# Side-chain replacements in a nanobody against a Microbacterium sigma factor

Target, a sigma factor from Microbacterium (possibly a single domain of it): MTTLAPSPRTGEDDPWAGASALLPRVARGDQLAFAELYDLTAGGMFGLLRGMVDDPLRAEKLLEDVFLDVWTRAASFPGRHGSVASWLYGIARRAAARVEPTGSLEDGSAVA

Starting nanobody, numbered sequentially along the chain: QVQLVESGGGSVQAGGSLRLSCAASGYTFSIKTMGWFRQAPGKEREGVAALIRFIGWTYYADSVKGRFTVSLDNAKNTVYLQMNSLKPEDTALYYCAAGPGIAGSAFDPGRYNYWGQGTQVTVSA

Folding the sequences together gives this model.
Amino acid sequence: MTTLAPSPRTGEDDPWAGASALLPRVARGDQLAFAELYDLTAGGMFGLLRGMVDDPLRAEKLLEDVFLDVWTRAASFPGRHGSVASWLYGIARRAAARVEPTGSLEDGSAVA
Amino acid sequence: QVQLVESGGGSVQAGGSLRLSCAASGYTFSIKTMGWFRQAPGKEREGVAALIRFIGWTYYADSVKGRFTVSLDNAKNTVYLQMNSLKPEDTALYYCAAGPGIAGSAFDPGRYNYWGQGTQVTVSA
């Protein structure tokens, strides 16, 4: 007797598909889950960061900073009450705001 | 474009030690994983050790765990393989490899876009 559970097809055109299943594992320190999350989402995250900063080298460094934040803050992911994509985007936006010219950080301070 | 140059190979008696180096140059910010592979005569290339640069996690083949240590000098973009308690079966051509991804097996050669020319390690009984 097999149970048919449709699972990984949700969000087929979404580069974050499968990421929601990985984040709870990351939150409990699963390094393999973190690596899978990175490879699934990092391309899209880099594209977002490239849109926020001019220098590709700076965007690469920011990408690393984003994923270090993901590793350290995964336990704060809201789980069923939030979107992984929205959560990752918030981290990326906050990281990019830290390197912008003076005066723009006021918009990001509300999320602390 | 990334270039990898290995050094530190040589001959040593069983029980001895060697330290391999792999210097990366070029557009190295795109490189997230660096690893060591080896190929003995007549055998398939196999993974030995790897690390993820920005978070510092390391991975080892079971056959070298406890004897080999991979480490990174970020300032020099250089990864090292400290090989202790060497055995004749460690004799191989050792390659440095680098790639942009971190998922999957650290020892899948398909994860790595850039390869060095290799440095020979010979361990005599």

All structures and binding effects here come from computation, not from measurement.

1. What would you expect the nanobody replacements Phe29 to Leu, Phe54 to Ile, Trp57 to Gln and Ala103 to Arg to do to binding? Result: Probably weaken it greatly, so the starting sequence remains the working design, the one each candidate is built from and compared with. No reliable complex emerges. Phe54 and Trp57 normally cover a patch that includes target Phe34, Phe67, Leu68 and Trp71. Losing their rings may leave it exposed, though no single replacement can be blamed.

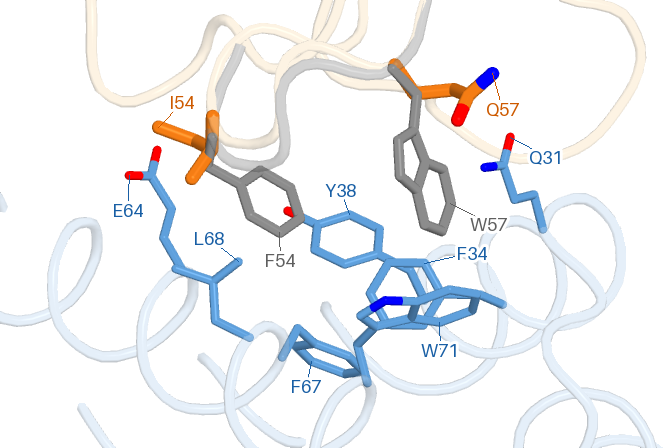
Phe54 to Ile and Trp57 to Gln, overlaid on the earlier pose near target Phe34, Leu68 and Trp71, with old side chains gray, new ones orange and target residues blue. Throughout, dashed lines are the polar contacts of just the one model drawn; the text counts only contacts that most of the models share.

2. Should Ile102 to Phe be considered a gain-of-binding variant? Result: No, it is predicted to lose much of its binding. In CDR3, Ile102 rests against target Phe34, Ala35 and Tyr38, while its backbone hydrogen-bonds to target Asp39. With Phe, the nanobody has no dependable placement, suggesting that a rigid ring fits this site poorly.

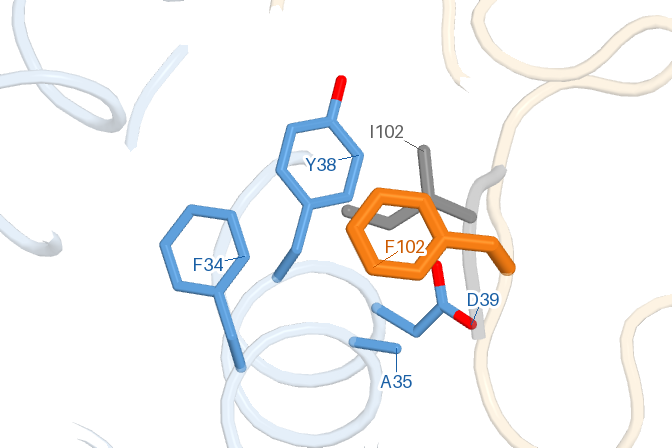
Ile102 to Phe beside target Phe34, Ala35, Tyr38 and Asp39.

3. Could Ile102 to Leu weaken the interaction with the target? Result: Unlikely; it is predicted to strengthen it, and this candidate becomes the working design. Leu keeps the same neighbors and backbone hydrogen bond, so the contacts alone do not explain the gain. It branches farther from the backbone than Ile, which may fit better against target Phe34 and Tyr38.

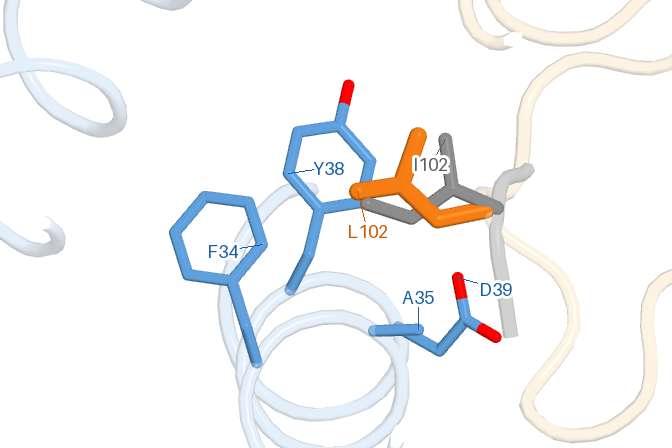
Ile102 to Leu beside target Phe34, Ala35, Tyr38 and Asp39.

4. How would you expect Tyr27 to Asp, Phe29 to Pro, Pro100 to Ala and Leu102 to Thr to affect binding? Result: Probably weaken it sharply, and they are dropped. The binding position becomes uncertain. Nanobody Tyr27 and Pro100 had little or no contact, but Phe29 lay against target Leu57 and Glu60. Removing that ring while making position 102 smaller and more polar plausibly costs nonpolar contact at both sites.

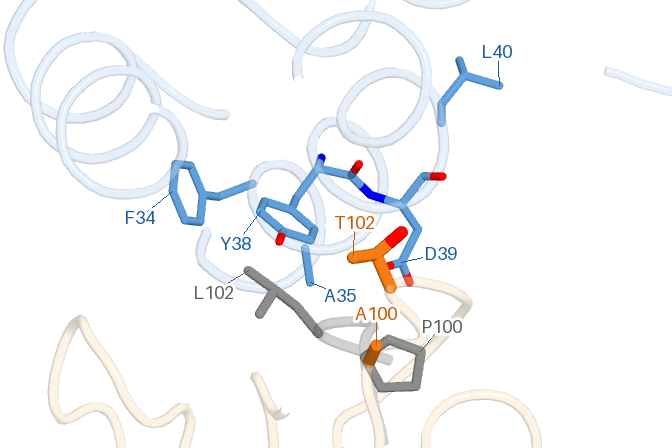
Leu102 to Thr and Pro100 to Ala, overlaid on the earlier pose near target Phe34, Tyr38 and Asp39.

5. Does combining Trp57 to Phe with Leu102 to Ala give a gain-of-binding variant? Result: No, the predicted loss is large, and the working design stands. No trustworthy pose is found. Trp57 in CDR2 spans target Gln31, Phe34 and Trp71, and Leu102 also meets that Phe34. Shrinking both may uncover the target's ring.

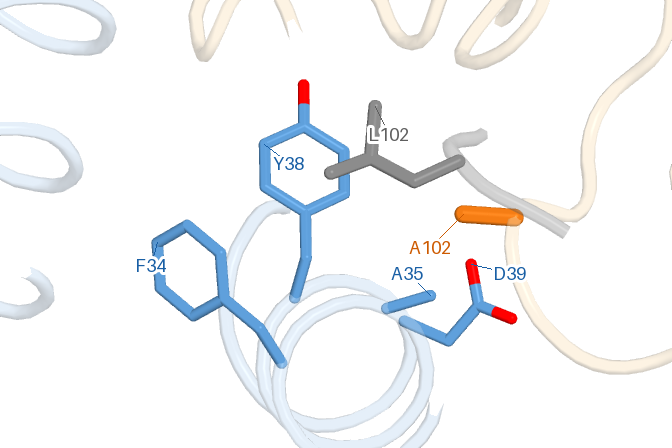
Leu102 to Ala near target Phe34, Ala35, Tyr38 and Asp39.

6. Could Lys32 to Trp with Trp57 to Tyr weaken the interaction? Result: Yes, it likely weakens it severely, and neither is kept. The model cannot place this candidate with confidence. Lys32 in CDR1 forms salt bridges with target Glu60 and Glu64, which a bulky, neutral Trp cannot do. The smaller ring at position 57 may add to the cost.

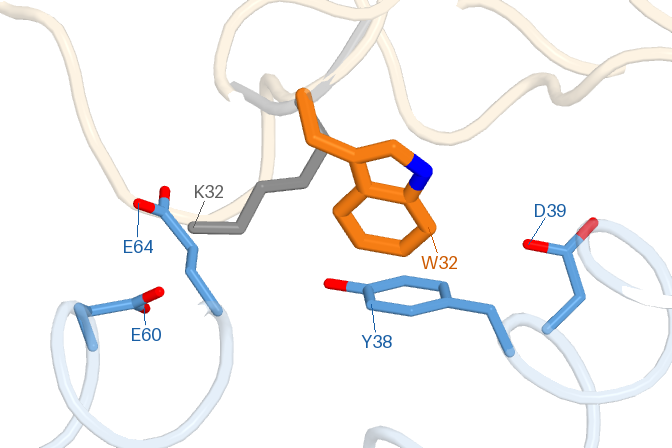
Lys32 to Trp, overlaid on the earlier pose near target Tyr38, Glu60 and Glu64.

7. What would you expect from Leu102 to Arg together with Gly104 to Arg? Result: Probably far weaker binding, so the working design is unchanged. No clear pose forms. Although target Glu36 and Asp39 are acidic, Leu102 sits against largely nonpolar side chains, where a charge may be unwelcome. Gly104 only grazed target Leu32, and Arg there could crowd the loop.

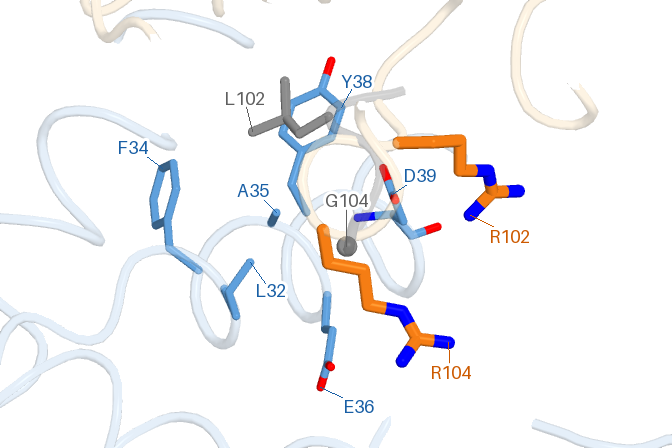
Leu102 to Arg and Gly104 to Arg, overlaid on the earlier pose near target Leu32, Phe34, Tyr38 and Asp39.

8. Should Lys32 to Thr with Tyr59 to Leu count as a gain-of-binding variant? Result: No, computed binding falls steeply, and the pair is discarded. The complex is poorly defined. Tyr59 only brushed target Gln31, so the likelier cause is that short, uncharged Thr cannot pair with target Glu60 and Glu64, though the two effects are not separated.

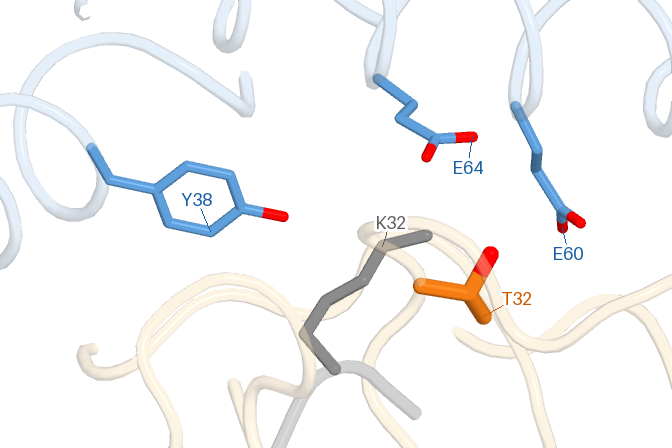
Lys32 to Thr near target Tyr38, Glu60 and Glu64.

9. Might Ile55 to Leu with Arg111 to Lys weaken the interaction? Result: Unlikely; the model has them strengthening it, and both enter the working design. Lys111 forms a salt bridge with target Asp39, where Arg had no lasting contact, and nanobody Tyr59 settles against target Gln31. Leu55 keeps target Phe34 but loses Leu68 and Trp71. Nanobody Lys32 also leaves target Tyr38, and Phe54 leaves target Phe34. The new contacts may outweigh these losses, but neither replacement can take the credit alone.

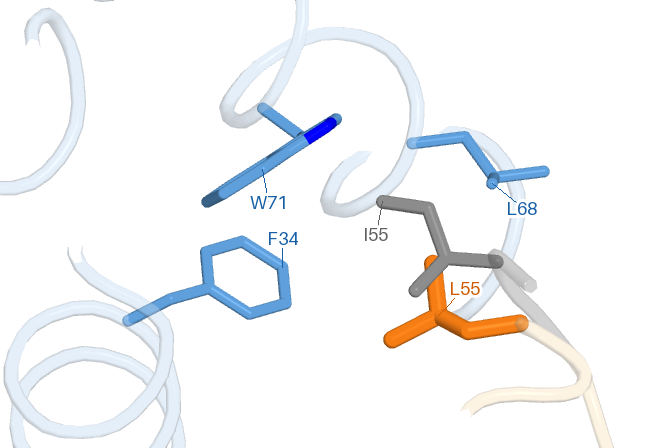
Ile55 to Leu near target Phe34, Leu68 and Trp71.

10. What would you expect Tyr59 to Gly and Leu102 to Val to do to binding strength? Result: Probably reduce it greatly, and they are not adopted. No reliable pose remains. Tyr59 now hydrogen-bonds to target Gln31, and Gly has no side chain to do so. Val is shorter than Leu and may fall short of target Phe34 and Tyr38.

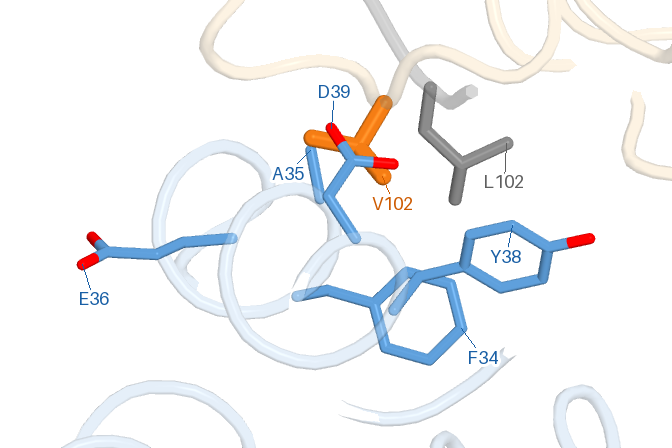
Leu102 to Val, overlaid on the earlier pose near target Phe34, Ala35, Tyr38 and Asp39.

11. Is Leu102 to His with Lys111 to Tyr a gain-of-binding variant? Result: No, it is predicted to lose heavily, leaving the working design in place. Its placement is unresolved. Tyr cannot retain the salt bridge from Lys111 to target Asp39, and His brings a polar ring to a site where Phe already fared poorly. Either could be responsible.

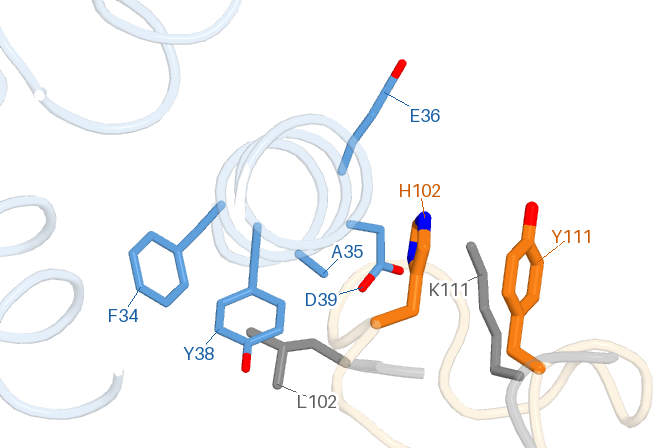
Leu102 to His and Lys111 to Tyr, overlaid on the earlier pose near target Phe34, Tyr38 and Asp39.

12. Could Lys32 to Thr with Trp57 to Leu weaken the interaction? Result: Yes, it likely weakens it a great deal, and both are set aside. The model finds no convincing complex. Thr gives up the salt bridges to target Glu60 and Glu64, while Leu probably cannot match the broad face that Trp offers target Gln31, Phe34 and Trp71.

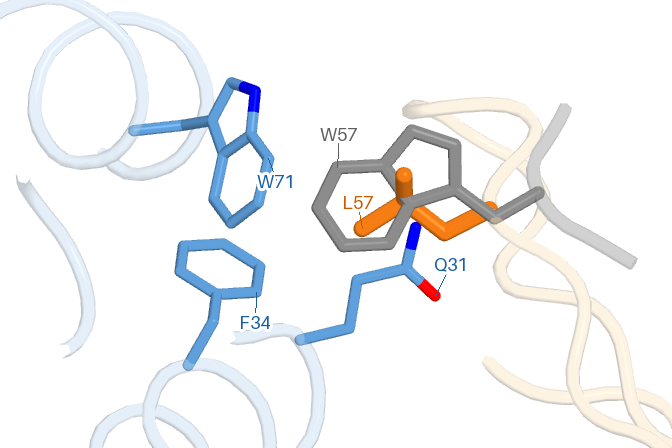
Trp57 to Leu near target Gln31, Phe34 and Trp71.

13. How would you expect binding to respond to Tyr27 to Ser, Phe29 to Trp, Tyr59 to Trp and Ser105 to Asn? Result: Probably weaken, so the working design stays. Ser27 loses the contact that Tyr27 has by now made with target Leu57. Trp59 only skims target Gln31 and Leu32, without the hydrogen bond, and Asn105 loses a faint touch on target Leu32. Trp29 still meets target Leu57 and Glu60, so the tyrosines' lost contacts are the more plausible explanation.

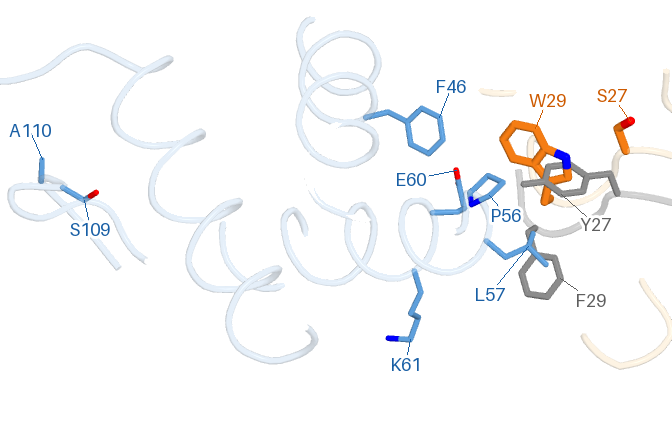
Phe29 to Trp and Tyr27 to Ser near target Leu57, Glu60 and Lys61.

14. Should Phe54 to Val with Ser105 to Asn be considered a gain-of-binding variant? Result: No, modelled binding drops sharply, and it is not carried forward. The pose becomes unreliable. Phe54 lay against target Tyr38, Glu64 and Leu68, a span probably too wide for Val. Asn105 was compatible with a defined complex in the previous candidate, which points toward Val54 without proving it.

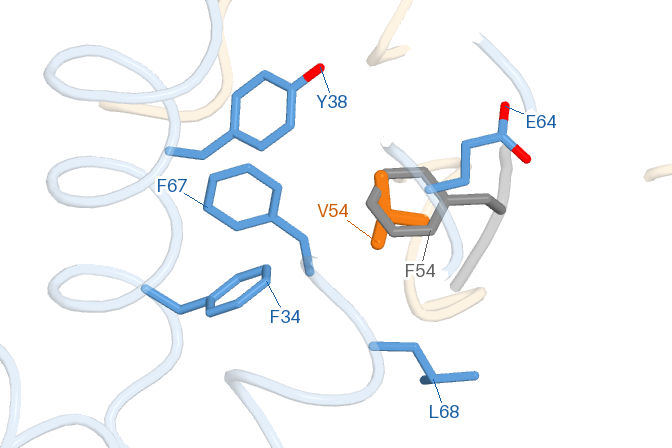
Phe54 to Val near target Tyr38, Glu64, Phe67 and Leu68.

15. Could Phe29 to Met, Ser30 to His, Ala103 to Leu and Lys111 to Arg weaken the interaction? Result: Unlikely; they are expected to strengthen it, and this becomes the working design. Flexible Met29 keeps target Leu57 and Glu60 and also reaches Lys61. Ala103 had slipped out of steady contact, whereas Leu103 lies along target Ala35, Glu36 and Asp39, with a backbone hydrogen bond to Asp39. Arg111 preserves the salt bridge to that aspartate, and His30, like Ser, only grazes target Glu60. The added contact at positions 29 and 103 may explain the gain, though neither is tested alone.

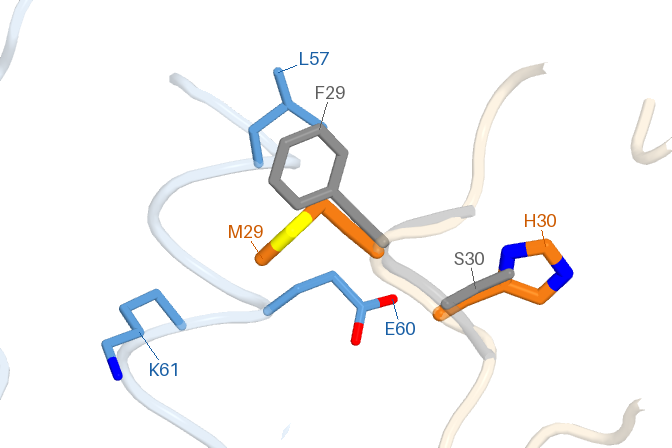
Phe29 to Met and Ser30 to His near target Leu57, Glu60 and Lys61.

16. What would you expect of His30 to Tyr, Lys32 to Ala, Phe54 to Met and Leu102 to Val? Result: Probably much weaker binding, and none is kept. No dependable pose appears. His30 is peripheral, but the other replacements remove the charge facing target Glu60 and Glu64, the ring against target Phe67 and Leu68, and some reach toward target Phe34. These losses may compound.

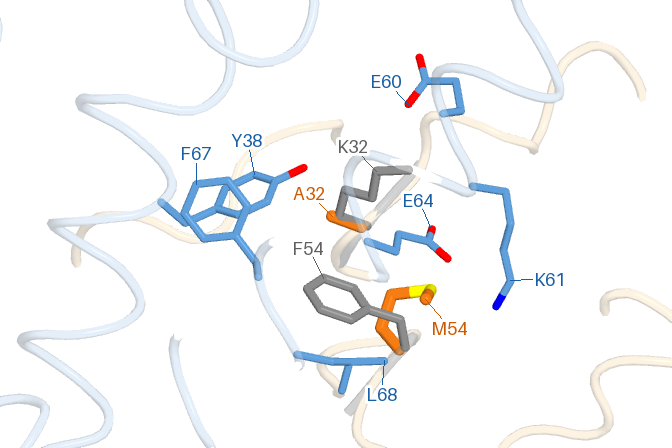
Phe54 to Met and Lys32 to Ala, overlaid on the earlier pose near target Glu60, Glu64, Phe67 and Leu68.

17. Do His30 to Tyr, Phe54 to Ser, Pro100 to Ala and Leu103 to Val make a gain-of-binding variant? Result: No, a large loss is predicted, and the working design holds. The arrangement is uncertain. Small, polar Ser is probably a poor partner for target Phe67 and Leu68, and Val103 may cover less of target Ala35 and Glu36. Ala100 could also loosen CDR3 by removing proline's rigidity.

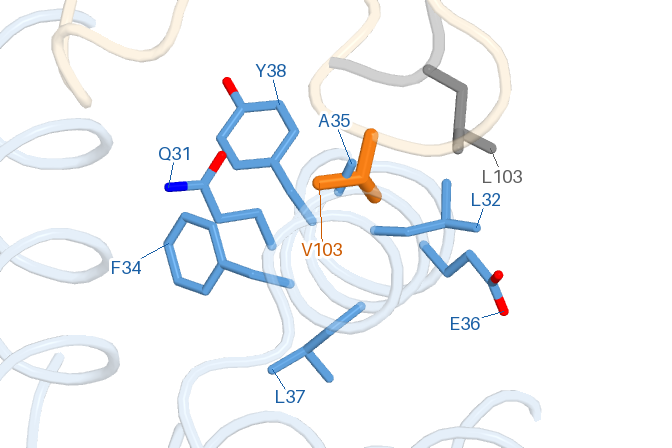
Leu103 to Val, overlaid on the earlier pose near target Phe34, Ala35 and Glu36.

18. Could Tyr27 to Lys, Gly101 to Pro, Leu103 to Phe and Arg111 to Asn weaken the interaction? Result: Yes, they likely weaken it greatly, and they are dropped. Lys27 loses target Leu57, and Asn111 loses the salt bridge to target Asp39. Pro101 leans on target Tyr38, while Phe103 shifts to target Phe34, Ala35 and Tyr38 and loses its backbone bond to Asp39. Nanobody His30 gains a hydrogen bond to target Glu60, but Met29 and Lys32 lose their interactions with that glutamate, and Phe54 leaves target Tyr38. A reshaped CDR3 may have displaced the whole interface.

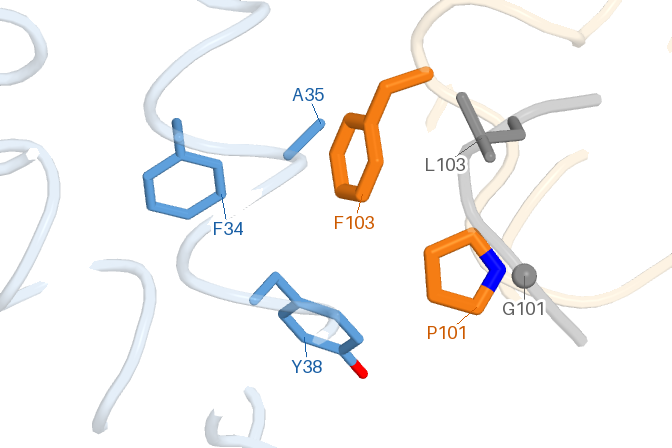
Leu103 to Phe and Gly101 to Pro near target Phe34, Ala35 and Tyr38, with the earlier nanobody overlaid on the new pose.

The best design overall is candidate 15: QVQLVESGGGSVQAGGSLRLSCAASGYTMHIKTMGWFRQAPGKEREGVAALIRFLGWTYYADSVKGRFTVSLDNAKNTVYLQMNSLKPEDTALYYCAAGPGLLGSAFDPGRYNYWGQGTQVTVSA

It carries Phe29 to Met, Ser30 to His, Ile55 to Leu, Ile102 to Leu and Ala103 to Leu, with position 111 back at its original Arg. It is predicted to bind far better than the start, through a confidently modelled interface.

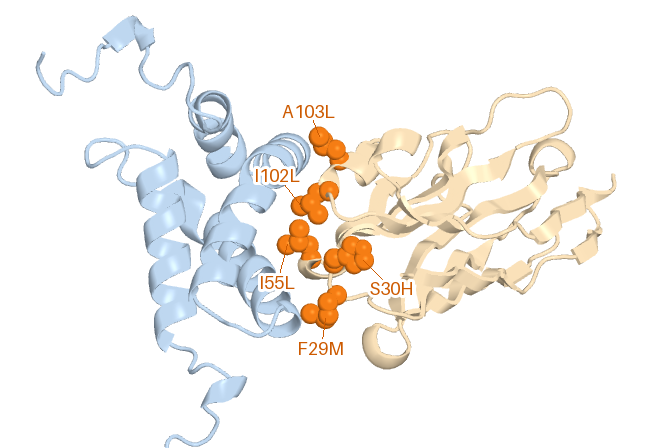
The whole final complex, with the target pale blue, the nanobody pale orange and side chains that differ from the start as orange spheres.

Against this helical target surface, the predictions favor nonpolar cover for its exposed rings and positive charges for its acidic residues. In CDR3, they favor Leu102 against target Phe34, Ala35 and Tyr38, and Leu103 beside it. Target Asp39 takes backbone hydrogen bonds from both and a salt bridge from Arg or Lys at nanobody position 111.

In CDR2, they favor the large rings of Phe54 and Trp57 over target Phe34, Tyr38, Phe67, Leu68 and Trp71, with Leu55 alongside and Tyr59 hydrogen-bonding to target Gln31. In CDR1, they favor Lys32 facing target Glu60 and Glu64, with Tyr27 and Met29 against target Leu57.

The predictions argue against removing the positive charge at nanobody position 32 or 111, shrinking the rings at 54 or 57, and putting a ring, a charge or a small side chain at 102. Only the preference at 102 for Leu over Ile, and for both over Phe, rests on single replacements; the rest is inferred from combined changes.